Side-chain edits in a nanobody against a BLUF domain-containing protein

The target is a BLUF domain-containing protein from Rhodospirillales, possibly a single domain of it. The site lies in the second half of the chain, where helices, loops and a short stretch of strand present both hydrophobic and charged side chains.

Target sequence: MFTFDTTSDPFLRMSLTGTVTEDDERSYLEALKQLSERQSPFGLISIIDIESGEVTHETRRAQNMWFKENRAHLAEVCFGLVRVRPKIDPEESDEAFIRAMPFPTRRVAREEDVLPILRDWLELYDNKRGQA

Starting nanobody (VHH) sequence: QVQLQESGGGLVQPGGSLRLSCAASGTISGINAVGWYRQAPGKERELVASILNNDSTRYAESVEGRFTISRDNVKNTLYLQMNSLKPEDTAMYYCRDNQTGSWGQGTQVTVSS

Co-folded model of the target and the binder:
């Protein structure tokens, strides 16, 4: 199941849970396109709690291409990404992913830990915007 | 967990310069947001400069053009170059790893005749 919730703008919420279908993966890639078209600042919440299957190699390749193509734009408009992973393996490193991002990135186990982090990052980003 | 230690504070005359350093005891690589904050007596702690993982920088209006934030990932060190210091820059200065939320212990900067 994929959902994209924009009701708490500028905090946008993407969720991929349960069984992952082809329609879910298509909807995910469409949501990425919407993010790249966005001109106003946003923070992103990414929730992944898959019970069965994995995101296909084709979808991961499309995601990686999208990110490369939109890197400069995302650096301007995205103030951060919090990844919610309830089944975190504490030995699994996130360092390579974090280093690849053009914006602040953090991984947490619980969704309730997200908002304080995004508020801190919005402050870091807003200093530049305070001159506009 | 990263531990942070600030240094380079001191007493300086108006118009003077200081360079603050923040040494990290752990790996600073993979930290994608770091900030320098300050707190004057009786005031709230405020963000004065930030540097992001892509080396993009941000500054508070009150310090823009006078302060420069940088990092050296080889030395695991953050810097704040402060030029054209004013009495209103007098504060305790803190570095923060915004990735983890960890704070340094602070270094005092006093700008006085």
């Amino acid at each position: 199941m994929f959902t994209f919730d924009t009701t708490s703008d500028p905090f946008l919420r993407m969720s991929l849970t349960g069984t992952v279908t082809e329609d879910d993966e298509r909807s995910y890639l469409e949501a990425l396109k919407q993010l790249s078209e966005r001109q106003s600042p946003f923070g992103l919440i990414s929730i992944i709690d898959i019970e069965s299957g994995e995101v296909t190699h084709e979808t991961r390749r499309a995601q990686n291409m999208w990110f490369k193509e939109n890197r400069a734009h995302l650096a301007e408009v995205c103030f951060g990404l919090v990844r919610v992973r309830p089944k975190i393996d504490p030995e699994e490193s996130d360092e390579a992913f974090i280093r690849a991002m053009p914006f602040p990135t953090r991984r947490v186990a619980r969704e309730e830990d997200v908002l304080p982090i995004l508020r801190d990052w919005l402050e870091l980003y807003d200093n530049k915007r305070g001159q506009a | 967990q990263v531990q942070l230690q600030e240094s380079g504070g001191g007493l300086v005359q108006p118009g003077g310069s200081l360079r603050l350093s923040c040494a990290a005891s752990g790996t600073i690589s993979g930290i994608n947001a770091v900030g320098w904050y300050r707190q004057a007596p009786g005031k709230e702690r405020e963000l004065v400069a930030s540097i992001l993982n892509n080396d993009s920088t941000r500054y508070a209006e009150s310090v823009e053009g006078r302060f420069t934030i940088s990092r050296d990932n080889v030395k695991n060190t953050l810097y704040l170059q402060m030029n054209s210091l004013k009495p209103e820059d007098t504060a305790m200065y803190y570095c923060r790893d915004n990735q983890t939320g960890s704070w340094g212990q602070g270094t005092q900067v006093t700008v006085s005749s």

All structures and binding outcomes here are computed rather than measured, and may be mistaken. Numbering is sequential along each chain, not an antibody scheme. Each candidate is made from, and compared with, the parent, meaning the best design so far.

The first candidate changes Ser29 to Glu in CDR1, the first binding loop. If this edit goes ahead, the parent is predicted to remain by far the better binder. Ser29 hydrogen-bonds to target Arg99, while the variant cannot be placed reliably. Glutamate might seem a natural partner for arginine, but nearby target Glu95 may repel it.

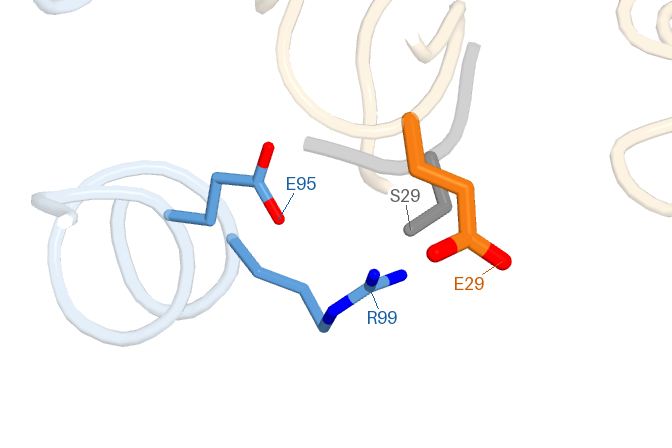
Ser29 to Glu near target Glu95 and Arg99, with the old side chain gray, the new one orange and target residues blue. In every panel, a dashed line is a polar contact in that particular model; some don't hold up in repeat predictions, and the text doesn't count them.

When Ala33 to Phe is applied in CDR1, predicted binding weakens sharply. The alanine methyl rests against target Pro104, and the variant has no dependable pose. There is probably too little room for a ring.

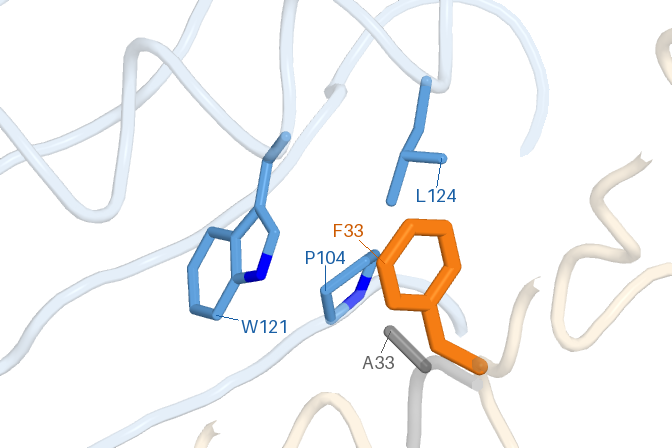
Ala33 to Phe near target Pro104, Trp121 and Leu124.

Carrying Asn32 to Val in CDR1 and Asn98 to Tyr in CDR3, the binder is impaired in predicted binding. In the parent, Asn32 grazes target Phe103 and Asn98 lies against target Leu124. The new contacts are uncertain, and neither edit can be blamed alone.

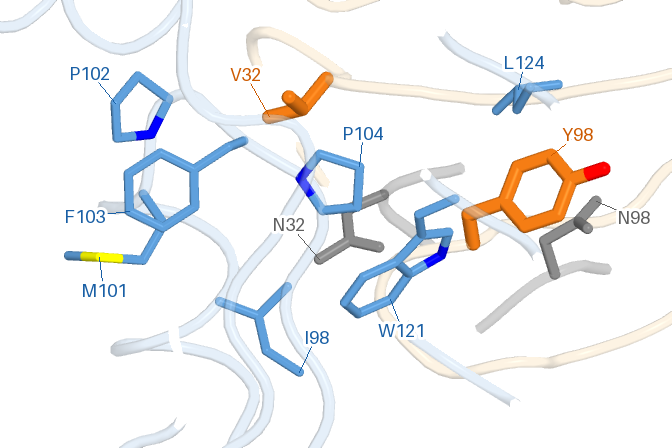
Asn32 to Val and Asn98 to Tyr near target Phe103, Pro104, Trp121 and Leu124.

In the Asn98 to Ile variant, modelled binding is far weaker than in the parent. A hydrophobic side chain looks suited to target Leu124, yet no clear pose emerges. The position may need asparagine's polarity or shape.

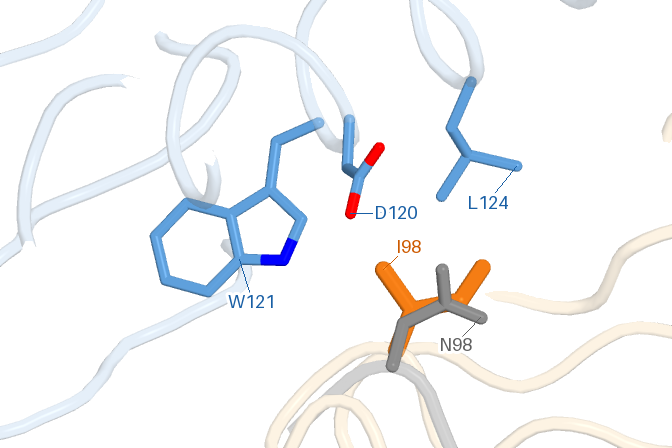
Asn98 to Ile near target Asp120, Trp121 and Leu124.

Gln99 to Glu, in CDR3, seems to diminish predicted affinity greatly. Gln99 hydrogen-bonds to the backbone of target Thr105, and the variant's placement is unresolved. Glutamate keeps the shape but adds a charge and cannot donate a hydrogen bond, either of which could matter.

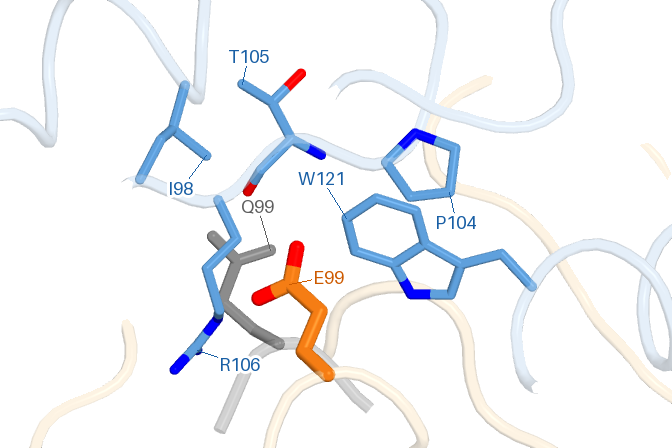
Gln99 to Glu near target Pro104, Thr105 and Arg106.

If Arg58 to Lys goes ahead in CDR2, the parent is expected to bind much better. Arg58 lies along target Asn127 and Lys128, whereas lysine yields no trustworthy arrangement. Positive charge alone appears insufficient.

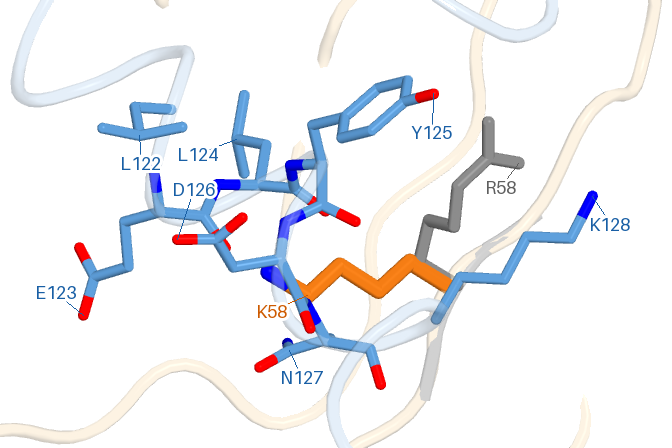
Arg58 to Lys, overlaid on the parent's pose, near target Tyr125, Asn127 and Lys128.

When Ser50 to Arg in CDR2 and Gln99 to Arg are applied together, computed binding weakens severely. The original side chains hydrogen-bond to the target backbone, at Leu124 and Thr105 respectively. Long arginines may not fit these close contacts, but the variant's pose is uncertain and the effects cannot be separated.

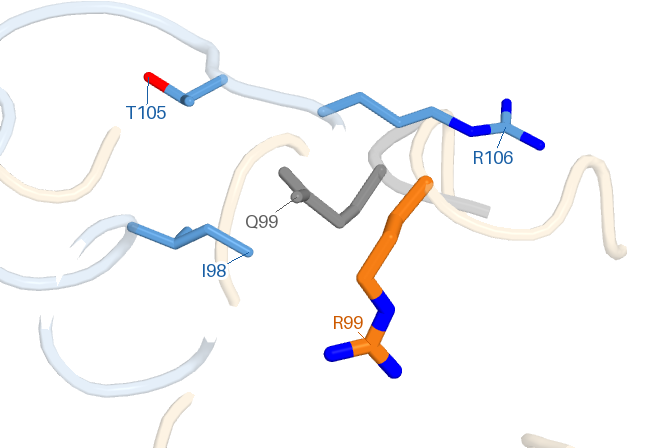
Gln99 to Arg, overlaid on the parent's pose, near target Ile98, Thr105 and Arg106.

Carrying Asn32 to Lys and, in CDR3, Gly101 to Pro, the binder is improved in predicted binding. Where Asn32 only brushed target Phe103, lysine lies across target Phe103 and Pro104 and hydrogen-bonds to the backbone of target Ile98, Arg99 and Met101. Its hydrocarbon stem suits the rings, and its amine suits backbone carbonyls. The pose shifts, moving binder Ala33 onto target Leu124 and Tyr125. Binder position 101 makes no lasting contact before or after, though proline may stiffen the loop. Credit belongs to the pair, and both edits pass into the new parent.

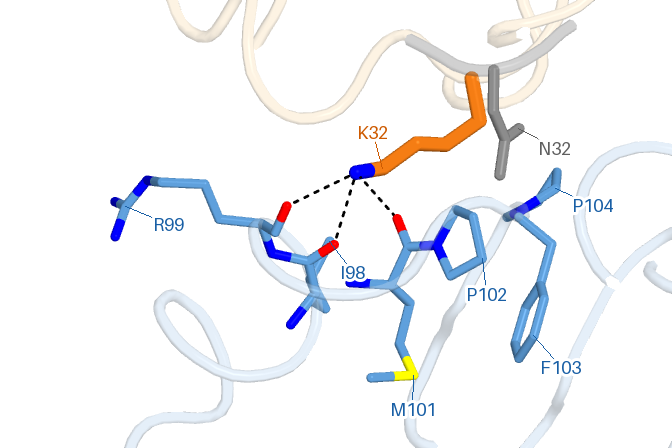
Asn32 to Lys, with the earlier binder overlaid on the new pose, near target Ile98, Arg99, Met101, Phe103 and Pro104.

In the Asn54 to Trp variant, predicted binding is about as strong as in the parent. This CDR2 residue trades a hydrogen bond to target Glu76 for glancing contact with target Arg71, Arg99, Met101 and Pro102. As the pose shifts, binder Asn53 gains a hydrogen bond to the target backbone and binder Ser50 loses its own. The changes may cancel, and the parent is kept.

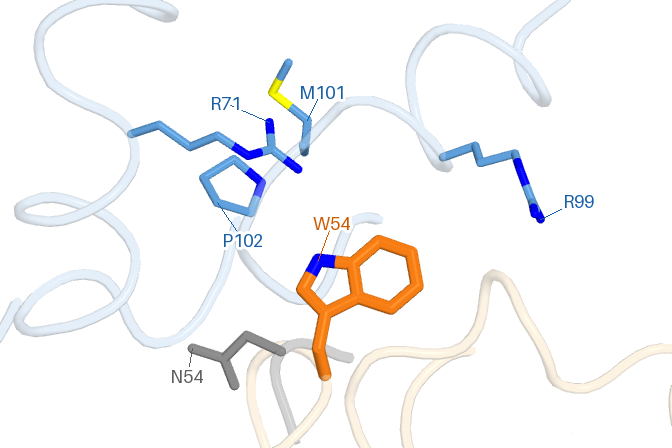
Asn54 to Trp, with the parent overlaid on the new pose, near target Arg71, Arg99, Met101 and Pro102.

Arg58 to Met seems to cut predicted affinity steeply. In this parent, Arg58 forms a salt bridge with target Glu76 and a hydrogen bond to the backbone of target Tyr125. Methionine can replace neither, which may explain why no reliable complex emerges.

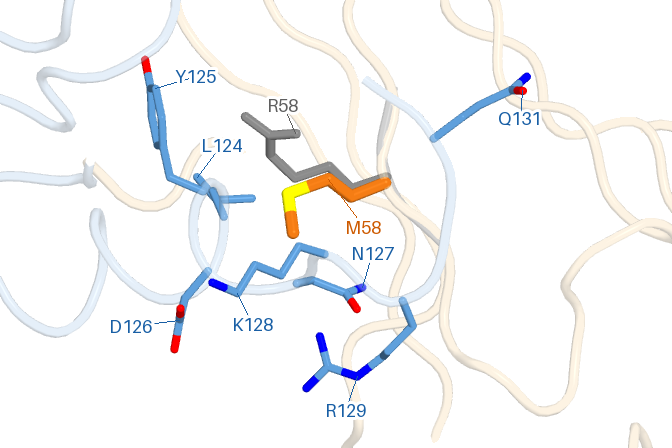
Arg58 to Met, overlaid on the parent's pose, near target Tyr125, Asn127 and Arg129.

If Leu52 to Ile goes ahead in CDR2, the parent is predicted to be far outperformed. Leucine contacts target Tyr125, and isoleucine reaches target Pro104 as well. The pose adjusts: binder Ala33 returns to target Pro104, and binder Asn53 settles against target Ala75 and hydrogen-bonds to its backbone. Moving the side-chain branch closer to the main chain plausibly improves the fit to this hydrophobic patch. This candidate becomes the parent.

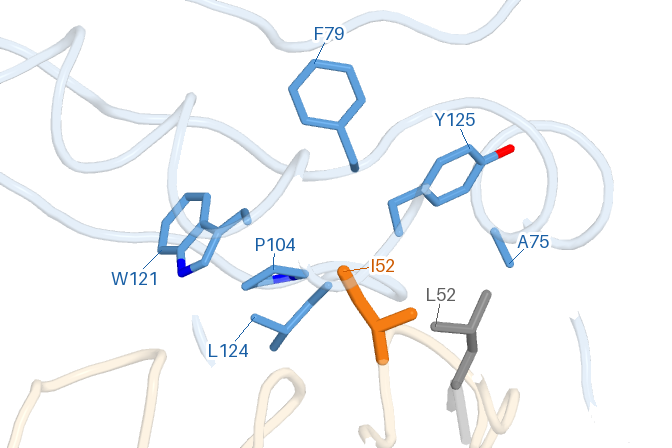
Leu52 to Ile near target Ala75, Pro104, Leu124 and Tyr125.

When Ser56 to Arg is applied in CDR2, binding is expected to weaken greatly. Serine just reaches target Arg129, and the variant has no well-defined pose. Crowding or repulsion between the arginines is a reasonable guess.

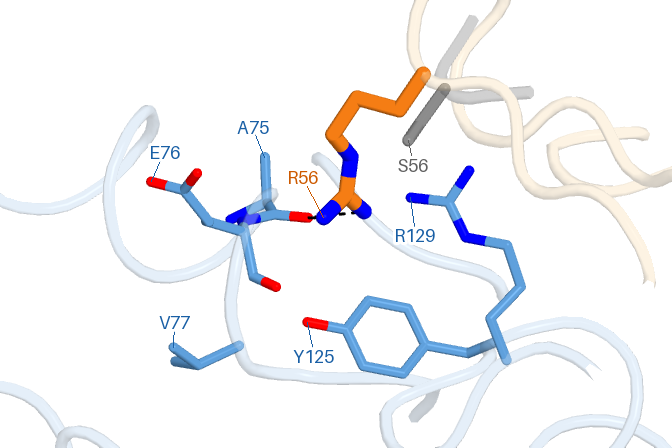
Ser56 to Arg near target Glu76, Tyr125 and Arg129.

Carrying Ile28 to Thr in CDR1 and Pro101 to Gly, the binder is impaired in modelled binding. Ile28 has no persistent target contact, while threonine hydrogen-bonds to target Glu95 and, through its backbone, to target Arg99. Binder position 101 skims target Arg106 either way. Binder Lys32 and Ile52 both lose their packing against target Pro104, which may outweigh the added hydrogen bonds.

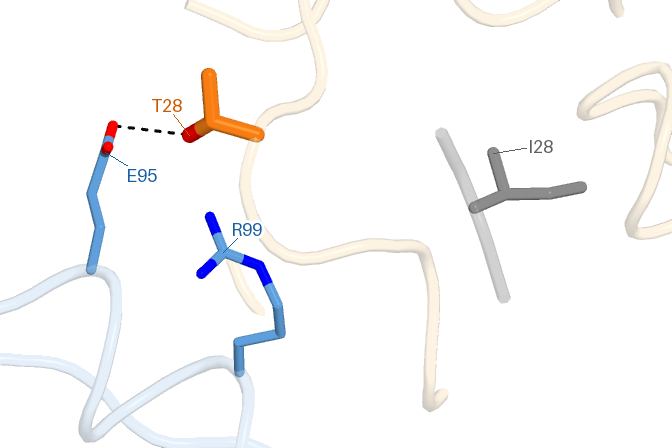
Ile28 to Thr, with the parent overlaid on the new pose, near target Glu95 and Arg99.

In the variant with Ile28 to Thr alone, predicted binding is weaker than in the parent. Here neither side chain holds a target contact, so local contacts do not explain the result. The effect may be indirect, since binder Ala33 and Ile52 leave target Pro104. Threonine is thus unfavorable by itself, and the value of binder Pro101 stays unsettled.

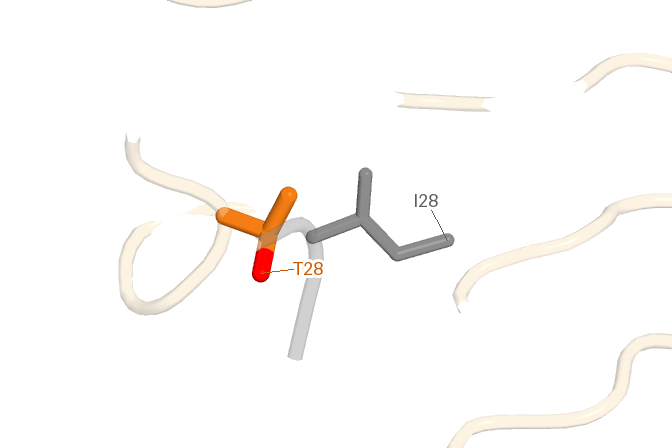
Ile28 to Thr, with no target residue close enough to be drawn.

Asn98 to Val seems to diminish computed affinity greatly. In the current parent, the Asn98 side chain hydrogen-bonds to target Asp120. Valine gives this up, keeps the backbone hydrogen bond to target Trp121, and adds packing against target Pro104 and Trp121. Binder Ala33 and Ile52 meanwhile lose target Pro104, so the new packing may come at their expense.

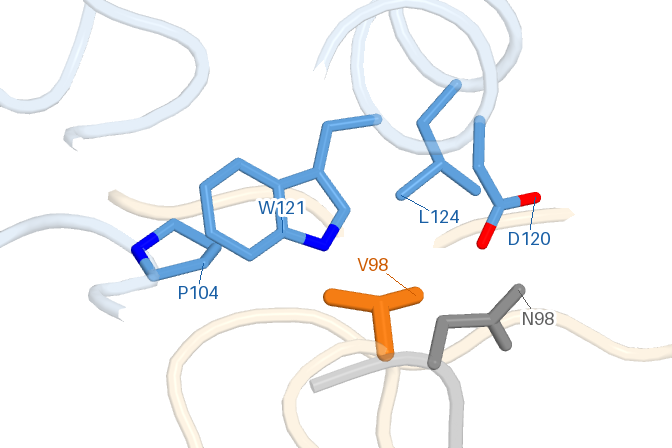
Asn98 to Val near target Pro104, Asp120, Trp121 and Leu124.

If Asn98 to Ile goes ahead on this background, the parent is predicted to be much the better binder. Isoleucine behaves like valine, losing target Asp120 and touching target Pro104 while binder Ala33 and Ile52 come away from it. This edit also hurt the starting design, where that hydrogen bond was not seen, so the branched shape probably matters alongside polarity.

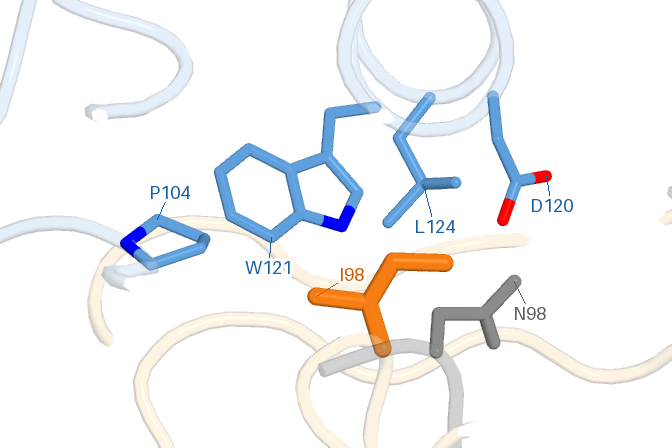
Asn98 to Ile near target Pro104, Asp120, Trp121 and Leu124.

When Asn54 to Leu is applied, binding is predicted to strengthen. Asn54 by now rests against target Ala75. Leucine keeps that contact and adds target Pro102, with no changes elsewhere. A medium-sized hydrophobic side chain seems to suit these nonpolar neighbors, whereas bulky tryptophan, on an earlier parent, made only light contact. The edit is carried forward.

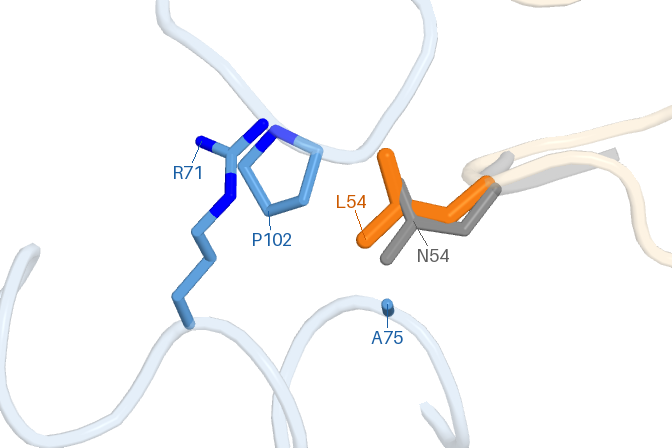
Asn54 to Leu near target Arg71, Ala75 and Pro102.

Carrying Arg58 to Leu, the binder is severely impaired in predicted binding. Arg58 hydrogen-bonds to the backbone of target Tyr125 and lies against that residue and target Asn127, Lys128 and Arg129. Leucine removes a like charge beside target Arg129, yet the variant cannot be positioned with confidence. Together with lysine and methionine, this suggests that arginine's reach and flat, hydrogen-bonding tip are what count.

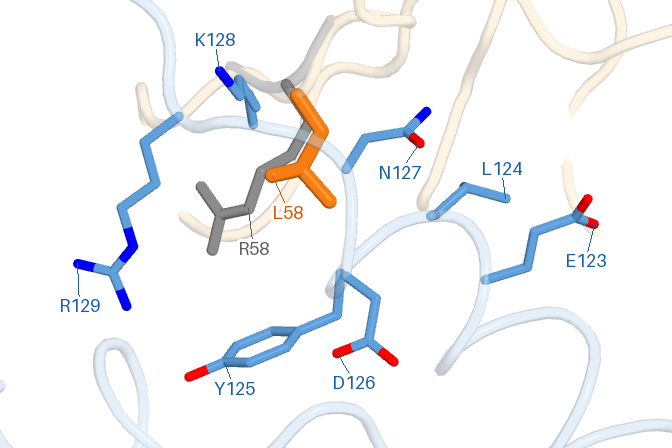
Arg58 to Leu, overlaid on the parent's pose, near target Tyr125, Asn127, Lys128 and Arg129.

The best design overall carries Asn32 to Lys, Leu52 to Ile, Asn54 to Leu and Gly101 to Pro. It is predicted to bind far better than the start, with a confidently modelled interface.

Final sequence: QVQLQESGGGLVQPGGSLRLSCAASGTISGIKAVGWYRQAPGKERELVASIINLDSTRYAESVEGRFTISRDNVKNTLYLQMNSLKPEDTAMYYCRDNQTPSWGQGTQVTVSS

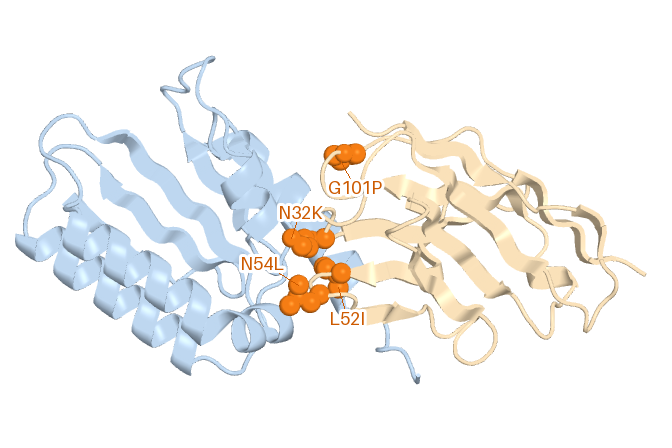
The whole final complex, with the target pale blue, the binder pale orange and side chains that differ from the start as orange spheres.

The predictions favor a binder that fits closely over target Pro104, Leu124 and Tyr125, using small Ala33 and Ser50 and branched Ile52, with Leu54 extending the hydrophobic contact to target Ala75 and Pro102. They also favor hydrogen bonds to the target backbone from binder Lys32, Ser50, Asn53 and Arg58, although Lys32 was introduced only together with Pro101. Target Asp120 is met by binder Arg96 and Asn98, and target Lys128 by the binder's framework Glu61 and Glu64, but these salt bridges were not tested by edits.

On the binder, the predictions favor keeping Arg58, Asn98 and Ile28, and avoiding a large ring at position 33, glutamate at 29 or 99, arginine at 56, and valine or isoleucine at 98. Added contacts appear to help most when the existing packing around target Pro104 is preserved.